A single tryptophan sat in the site we are going to look at, on a loop beside a stretch of strands. It belonged to our target, a MaoC-like domain-containing protein from Alphaproteobacteria.

Here is the target: MQYSKMFFEDFKIGLVLKTESKKITKKEIISFAKNYDPQDFHIDEKKAKNGPFGTLVSSGFMTLGVSFTQFFETGVVKDTSMGAWGIDELRWTYPVYPDDELKSEVKVLEKKLSSKNPNKGTVRTLNTVTNQNNKVVMTWIANFLIKTKN

And here is the starting design, a 94-residue minibinder: SVLEELEELVADFLENHDLSDVAASKEVLRKARSLVPEDGWGSSSEQEQNQNVKLIALIIVAESAVRIGDPGGLRAALEELRDKAREYAEERAQ

Predicted complex (target, then binder):
């Protein structure tokens, strides 16, 4: 699905955006974890076999970064994003394995124009990440700051 | 079952309460949330955990509808929540 750039006004409550899939490679899993989540079951395949998941799995923090990136890659916030001020209700609900293909569905829950700065507003989205078997691996709520047209 | 209780709770609210009543709507959603377990990894079957995540997502949509003053959106979310709770309760009974 191709999308055009959206300003604050374009995000209708109830709008659903779908991202492209991304394949999660073993190399990416290990590289991320060495820097940001250096637990043995994220870094070392041999040790992971005897770990709680029985194999190497992605850090949940990597999955969050992937989901965030997938939203930006839709192009909808190109040049209109002013960042995000928070994440609510993050849940890692199923392991992510090497070669999993992840995609995100982004649903607009709420929006609120800044009372102090009418050039921006918050768009609050429910993000649901699923794997190639349609199993939900993560859910989270984003609070994005988005420029208005005016 | 917990999901039968959830279905009954939501159905009763839809039938007997004013969806524009913010306090009542918040209370029913608080109760609904408490009925859906948020289990840690490996605590429930894979199917049950996936179903619970989807039920929580519907509750989140409903909570947002209350927060923005959208009774129509609240009704739609509660109807789906009721129906999915019934559906999943039946699946678990098999």
């Amino acid at each position: 699905m191709q999308y055009s750039k959206m300003f604050f006004e374009d995000f209708k409550i109830g709008l659903v955006l779908k991202t492209e899939s991304k394949k999660i490679t073993k190399k990416e899993i290990i590289s991320f974890a060495k820097n940001y989540d250096p637990q043995d079951f994220h870094i070392d395949e041999k040790k992971a076999k005897n770990g709680p998941f029985g194999t190497l799995v992605s850090s949940g923090f990597m999955t969050l970064g992937v989901s965030f990136t997938q939203f930006f890659e839709t192009g909808v916030v190109k040049d209109t994003s002013m960042g995000a001020w928070g994440i609510d209700e993050l849940r890692w609900t199923y392991p992510v394995y090497p070669d999993d293909e992840l995609k995100s569905e982004v649903k607009v829950l709420e929006k609120k124009l800044s009372s102090k700065n009418p050039n921006k507003g918050t768009v609050r989205t429910l993000n649901t990440v699923t794997n190639q078997n349609n199993k939900v691996v993560m859910t989270w709520i984003a609070n994005f700051l988005i420029k208005t047209k005016n | 079952s917990v999901l039968e209780e959830l279905e009954e709770l939501v159905a009763d609210f839809l039938e007997n309460h004013d969806l524009s009543d913010v306090a009542a709507s918040k209370e029913v959603l608080r109760k609904a949330r408490s009925l859906v377990p948020e289990d840690g990894w490996g605590s429930s079957s894979e199917q049950e955990q996936n179903q619970n995540v989807k039920l929580i997502a519907l509750i989140i949509v409903a909570e947002s509808a209350v927060r923005i003053g959208d009774p129509g959106g609240l009704r739609a979310a509660l109807e789906e929540l009721r129906d999915k709770a019934r559906e999943y309760a039946e699946e678990r009974a098999q």

All the structures and binding effects came from computation, with nothing measured. The binder laid its third helix across the site, with further contacts from helix 2 and a loop. Each variant was built on the best design so far and compared with it, and only improvements were carried forward.

## V53A

We begin in helix 3, where the binder's Val53 rested against the target's Thr93 and Val136. The V53A variant showed better predicted binding and was kept. Alanine held both contacts, while binder Lys54 reached Val136 and binder Gln49 lost a hydrogen bond to the Thr93 backbone. Perhaps the smaller side chain let the helix settle more comfortably.

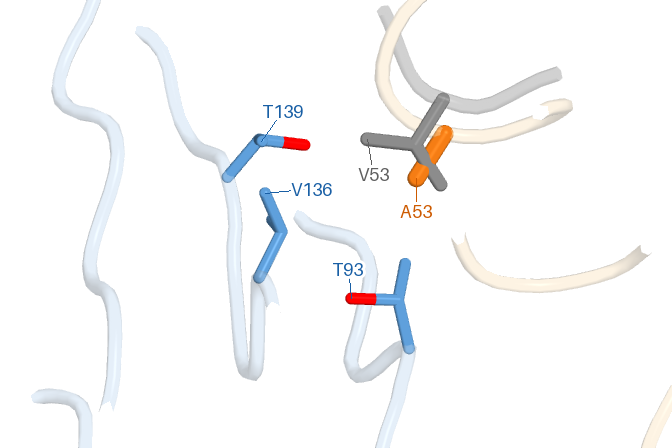
V53A is shown with the old side chain in gray, the new in orange, and target Thr93, Val136 and Thr139 in blue. Only one of the repeated predictions is pictured each time, with dashes for its possible hydrogen bonds; a bond that most other predictions lack is treated as absent in the text.

## N50H and I60G

The binder's Asn50 touched target Lys135 and hydrogen-bonded to the Val136 backbone, while its Ile60 lay against target Glu89. The N50H and I60G variant was predicted to bind far worse. No reliable pose emerged. Histidine may have spoiled the hydrogen bond, or glycine may have loosened the helix.

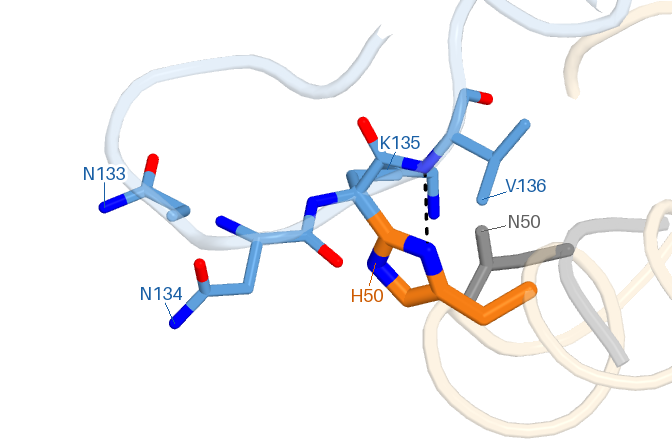
N50H appears beside target Asn133, Asn134, Lys135 and Val136.

## A57I

Midway along helix 3, Ala57 only grazed the target's Leu126. With A57I, predicted affinity increased, and the substitution was carried forward. Isoleucine reached target Val136 and Thr139, probably filling space that alanine had left empty.

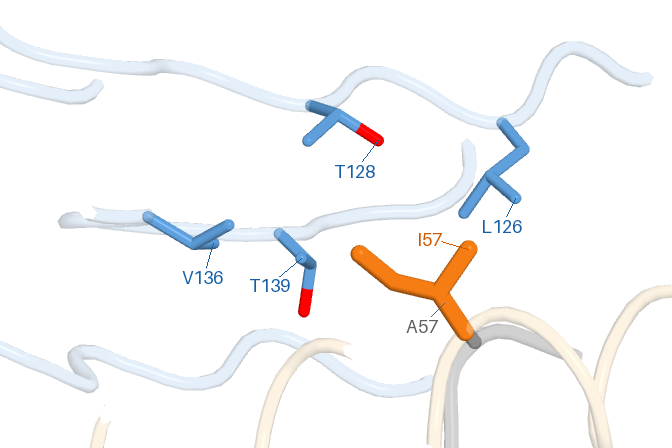
A57I sits among target Leu126, Thr128, Val136 and Thr139.

## R67M

The binder was next changed by R67M, replacing a helix 3 arginine that formed a salt bridge with target Glu110, close to target Arg124. What followed for modelled binding was severe impairment, with no dependable pose. The bridge apparently mattered more than any repulsion between the arginines.

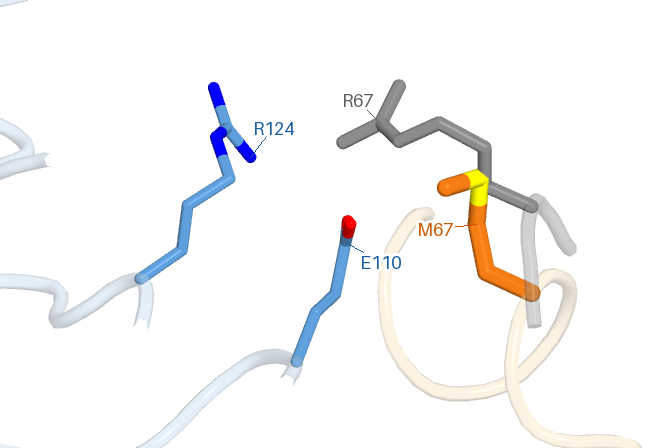
R67M is drawn with target Glu110 and Arg124.

## E38K

Over in the binder's loop, Glu38 formed a salt bridge with target Arg91. The E38K variant showed essentially unchanged predicted binding and was set aside. Lysine found no steady partner; elsewhere, binder Val61 met target Lys107 and binder Ile60 left target Glu89. This salt bridge seemed dispensable.

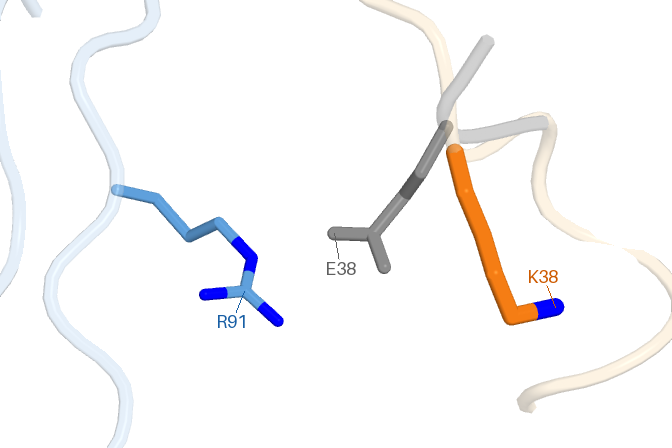
E38K appears with target Arg91.

## R33Q and Q49S

Arg33, on helix 2, paired with target Glu89 near target Arg91, while binder Gln49 brushed target Thr93 and Tyr94. The R33Q and Q49S variant bound far worse in the prediction. The pose shifted, with Gln33 only skimming Arg91 and Ser49 hydrogen-bonding to the Thr93 backbone. Losing the salt bridge was a plausible cause, though both substitutions came together.

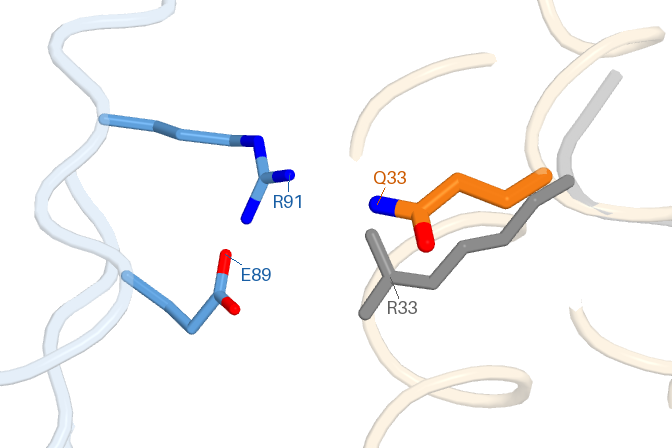
R33Q is shown beside target Glu89 and Arg91.

## Q49S and K54R

Binder Gln49 lay at the fringe of target Thr93 and Tyr94, and binder Lys54 touched target Val136 and hydrogen-bonded to the Asn134 backbone. With Q49S and K54R, computed affinity rose, and both were kept. The new residues made the same contacts, but the binder's Ile57 and Val61 now reached target Thr128 and Lys107, respectively. A subtle reseating of the helix may explain the gain, which we cannot assign to either substitution.

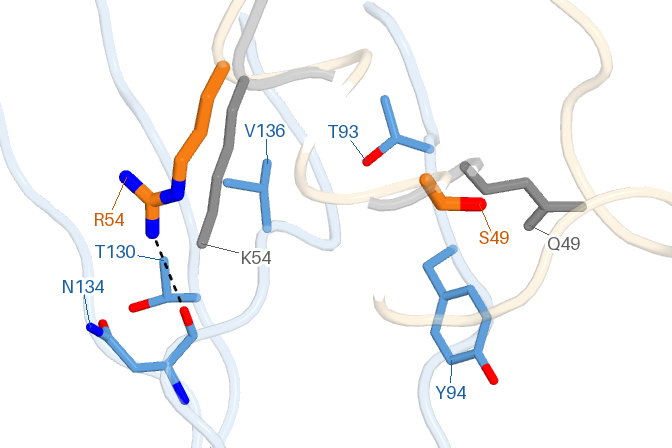
K54R and Q49S appear with target Thr93, Tyr94, Thr130, Asn134 and Val136.

## I60Q and S64F

Helix 3 was then changed by I60Q and S64F. Ile60 had covered target Glu89, Leu126 and Ile141, and Ser64 had hydrogen-bonded to target Glu110 and the Leu109 backbone. What followed was a large loss of predicted binding, and the binder could not be placed with confidence. Glutamine may have suited the greasy patch poorly, and phenylalanine may have crowded a snug polar spot.

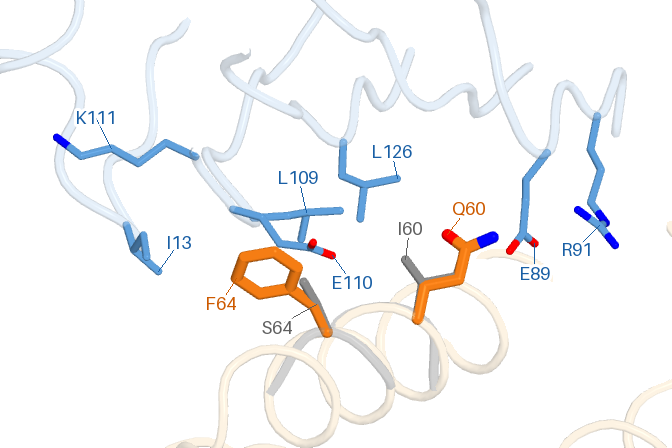
S64F and I60Q are overlaid on the earlier design's pose, near target Glu89, Leu109, Glu110 and Leu126.

## S44P and E63Q

Ser44, in the binder's loop, had no lasting target contact, and Glu63 on helix 3 sat near the like-charged target Glu89. The S44P and E63Q variant showed poorer predicted binding. Neither new residue engaged the target, although binder Glu46 gained a hydrogen bond to target Tyr94. The contacts did not explain the loss.

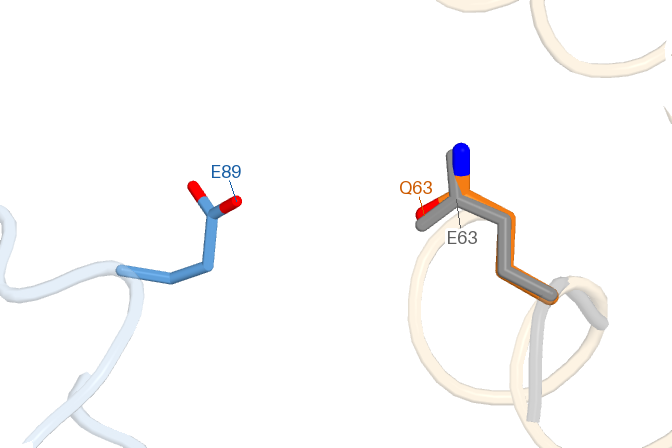
E63Q is drawn with target Glu89.

## R33L and E63F

The binder's Arg33 and Glu63 both faced target Glu89, one with opposite charge and one with like. The R33L and E63F variant was expected to bind far worse. It gave no trustworthy pose. Two greasy residues beside a carboxylate, with the salt bridge gone, were probably a poor match.

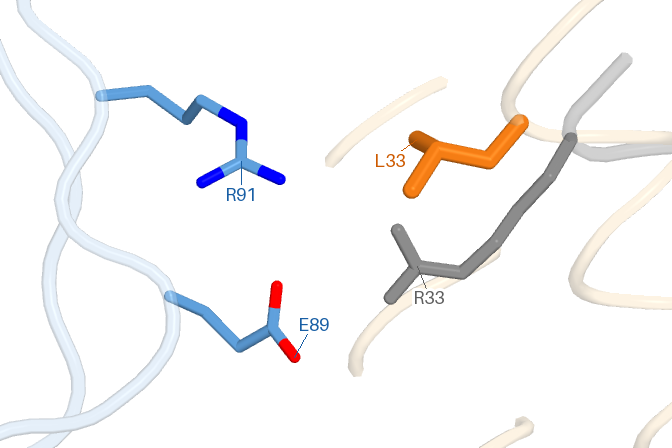
R33L appears beside target Glu89 and Arg91.

## N50E and S64A

Binder Asn50 hydrogen-bonded to the target's backbone at Val136, as binder Ser64 did at Leu109, with another bond to Glu110. With N50E and S64A, predicted affinity decreased. Glutamate retained the backbone bond and touched target Tyr94, Lys135 and Val136; alanine kept serine's packing but lost its hydrogen bonds. The missing hydroxyl was a reasonable suspect, though packing also changed elsewhere.

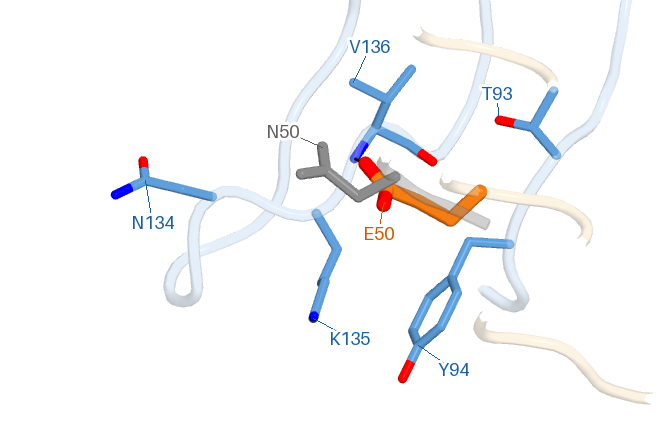
N50E sits among target Thr93, Tyr94, Asn134, Lys135 and Val136.

## I68F

Farther down helix 3, I68F replaced an isoleucine nestled against target Ile13 and Glu110. The result for modelled binding was impairment. The ring touched Ile13 but lost Glu110, suggesting that the branched side chain fitted better.

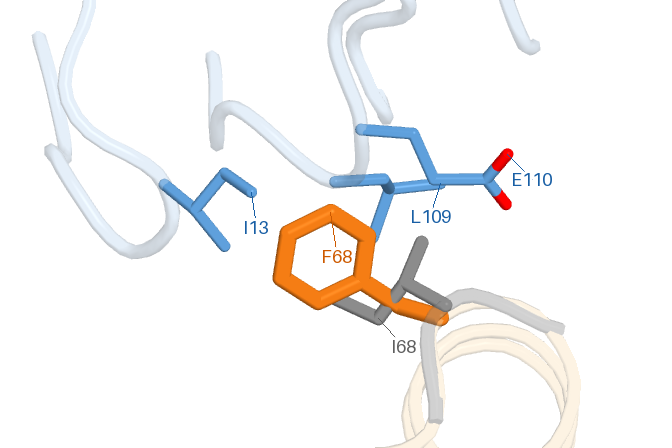
I68F is shown with target Ile13, Leu109 and Glu110.

## E63N and I68Y

Binder Glu63 lay near target Glu89, and binder Ile68 spanned target Ile13 and Glu110. The E63N and I68Y variant showed much poorer predicted binding. Asparagine made no stable contact, tyrosine kept only Ile13, and binder Arg33 lost its bridge to Glu89. These losses probably outweighed new contacts elsewhere with target Arg91 and Thr93.

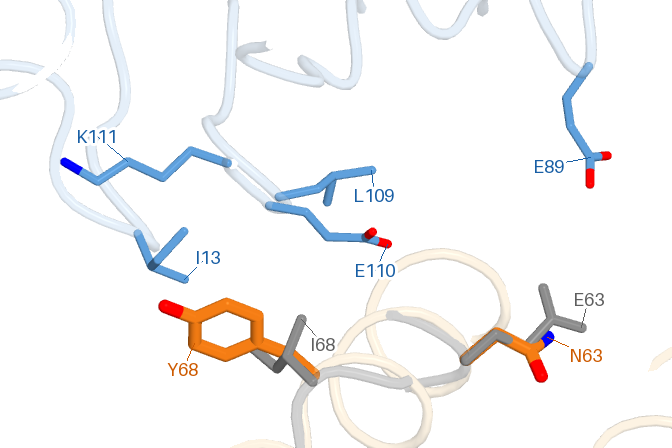
I68Y and E63N appear with target Ile13, Glu89, Leu109, Glu110 and Lys111.

## A53T

The binder's Ala53 sat against target Thr93 and Val136. The A53T variant was computed to bind far worse. Threonine touched the same pair, but binder Ile57 lost target Thr128, while binder Glu46 gained a bond to target Tyr94. Branched like the original valine, threonine may have nudged the helix outward, though the contacts hardly explained so large a drop.

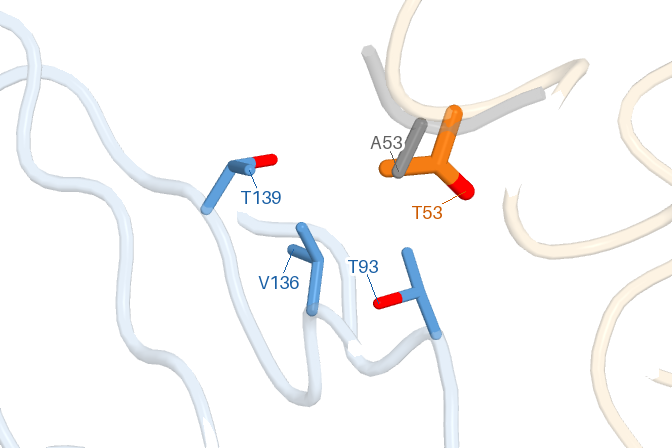
A53T is drawn beside target Thr93, Val136 and Thr139.

## A53D and I60L

Binder Ala53 faced target Thr93 and Val136, and binder Ile60 leaned on target Glu89, Leu126 and Ile141. With A53D and I60L, expected affinity fell sharply. There was no convincing pose to inspect. Forcing a charge into a tight spot was probably costly, but leucine's different shape could also have contributed.

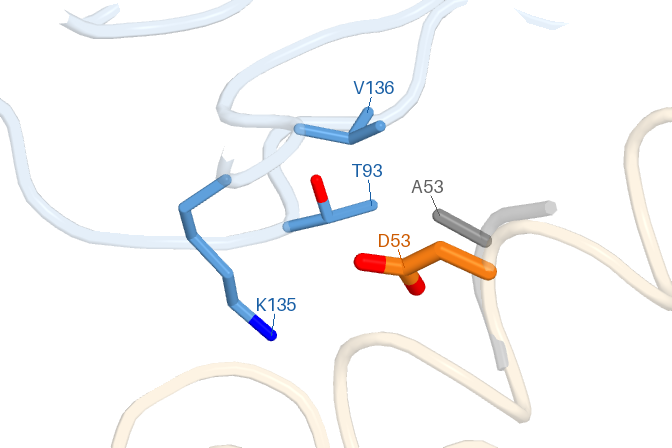
A53D appears with target Thr93, Lys135 and Val136.

## I57N and L58A

The binder was changed by I57N and L58A, where Ile57 had touched target Thr128 and Thr139, and Leu58 had no consistent target partner. What followed was enhanced predicted binding, so both were kept. Asparagine met target Leu126 and hydrogen-bonded to Thr128, alanine stayed uninvolved, and binder Arg33 no longer sat close to target Arg91. A polar partner may have suited Thr128, although we cannot separate that from L58A.

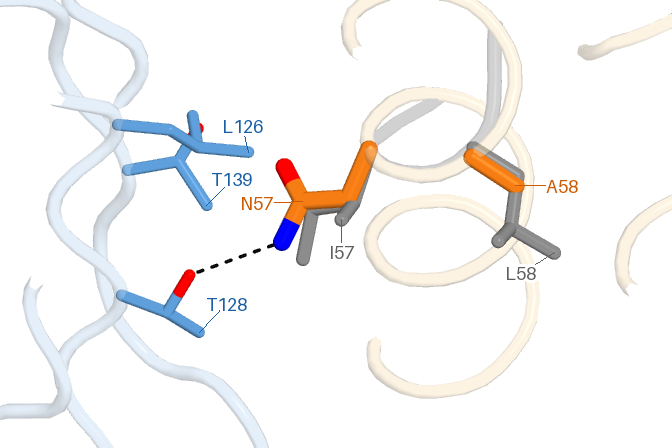
I57N and L58A are shown with target Leu126, Thr128 and Thr139.

## W41F

Trp41, in the binder's loop, lay against the target's tryptophan, Trp92, along with Phe53, Tyr94 and Pro95. The W41F variant showed about the same predicted binding and was not adopted. Phenylalanine kept those contacts and added target Thr93, so either ring seemed to suit this aromatic patch.

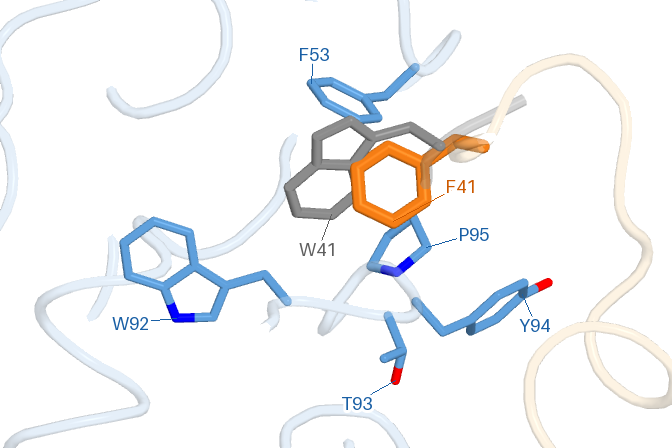
W41F sits among target Phe53, Trp92, Thr93, Tyr94 and Pro95.

## N57K

The binder's Asn57 touched target Leu126 and hydrogen-bonded to Thr128. The N57K variant was predicted to bind far worse. Lysine kept both contacts, reached target Thr139 and even formed a salt bridge with target Glu105. However, the binder's Trp41 and Ile60 lost target Trp92 and Ile141, respectively, so accommodating the long side chain may have disturbed packing elsewhere.

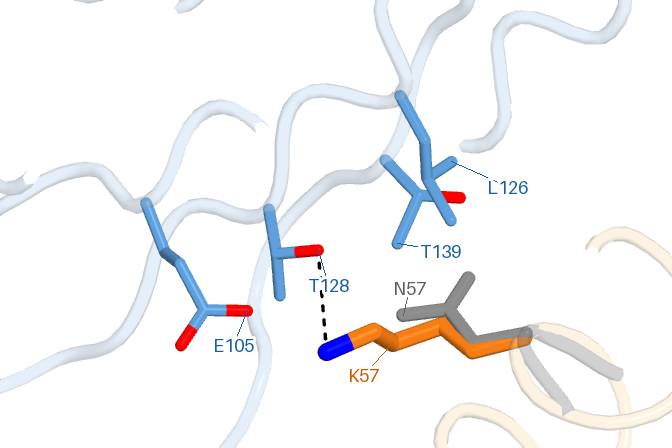
N57K appears beside target Glu105, Leu126, Thr128 and Thr139.

## The best design and what the target wanted

The best design was the one reached with I57N and L58A. Relative to the start it carried Q49S, V53A, K54R, A57N and L58A, and it was predicted to bind far better, with a confidently modelled interface.

Here is its sequence: SVLEELEELVADFLENHDLSDVAASKEVLRKARSLVPEDGWGSSSEQESNQNARLINAIIVAESAVRIGDPGGLRAALEELRDKAREYAEERAQ

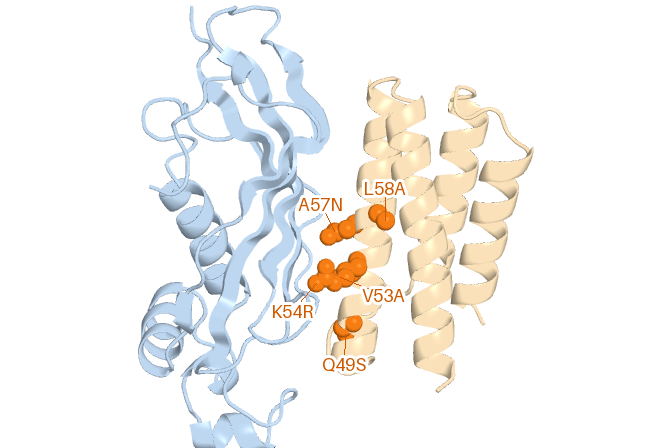
The final complex shows the target in pale blue and the binder in pale orange, with side chains that differ from the start as orange spheres.

So what should we take away? The predictions favored a closely fitted helix 3. That meant a small alanine at binder position 53, against target Thr93 and Val136, and a medium-sized residue at 57, with asparagine bonding to target Thr128 in the best design. They favored keeping isoleucine at 60, over target Leu126 and Ile141, and at 68, beside target Ile13. In the loop, either tryptophan or phenylalanine served at 41.

The favored polar contacts ran from binder Asn50 and Arg54 to the target's backbone, from binder Ser64 and Arg67 to target Glu110, and from binder Arg33 to target Glu89. Remember, though, that positions 33, 50, 54, 60 and 64 were only ever changed in pairs of substitutions.

The predictions argued against giving up either of those arginine salt bridges, enlarging binder position 53, placing a ring at 68, or putting lysine at 57, where a new salt bridge came with lost packing elsewhere.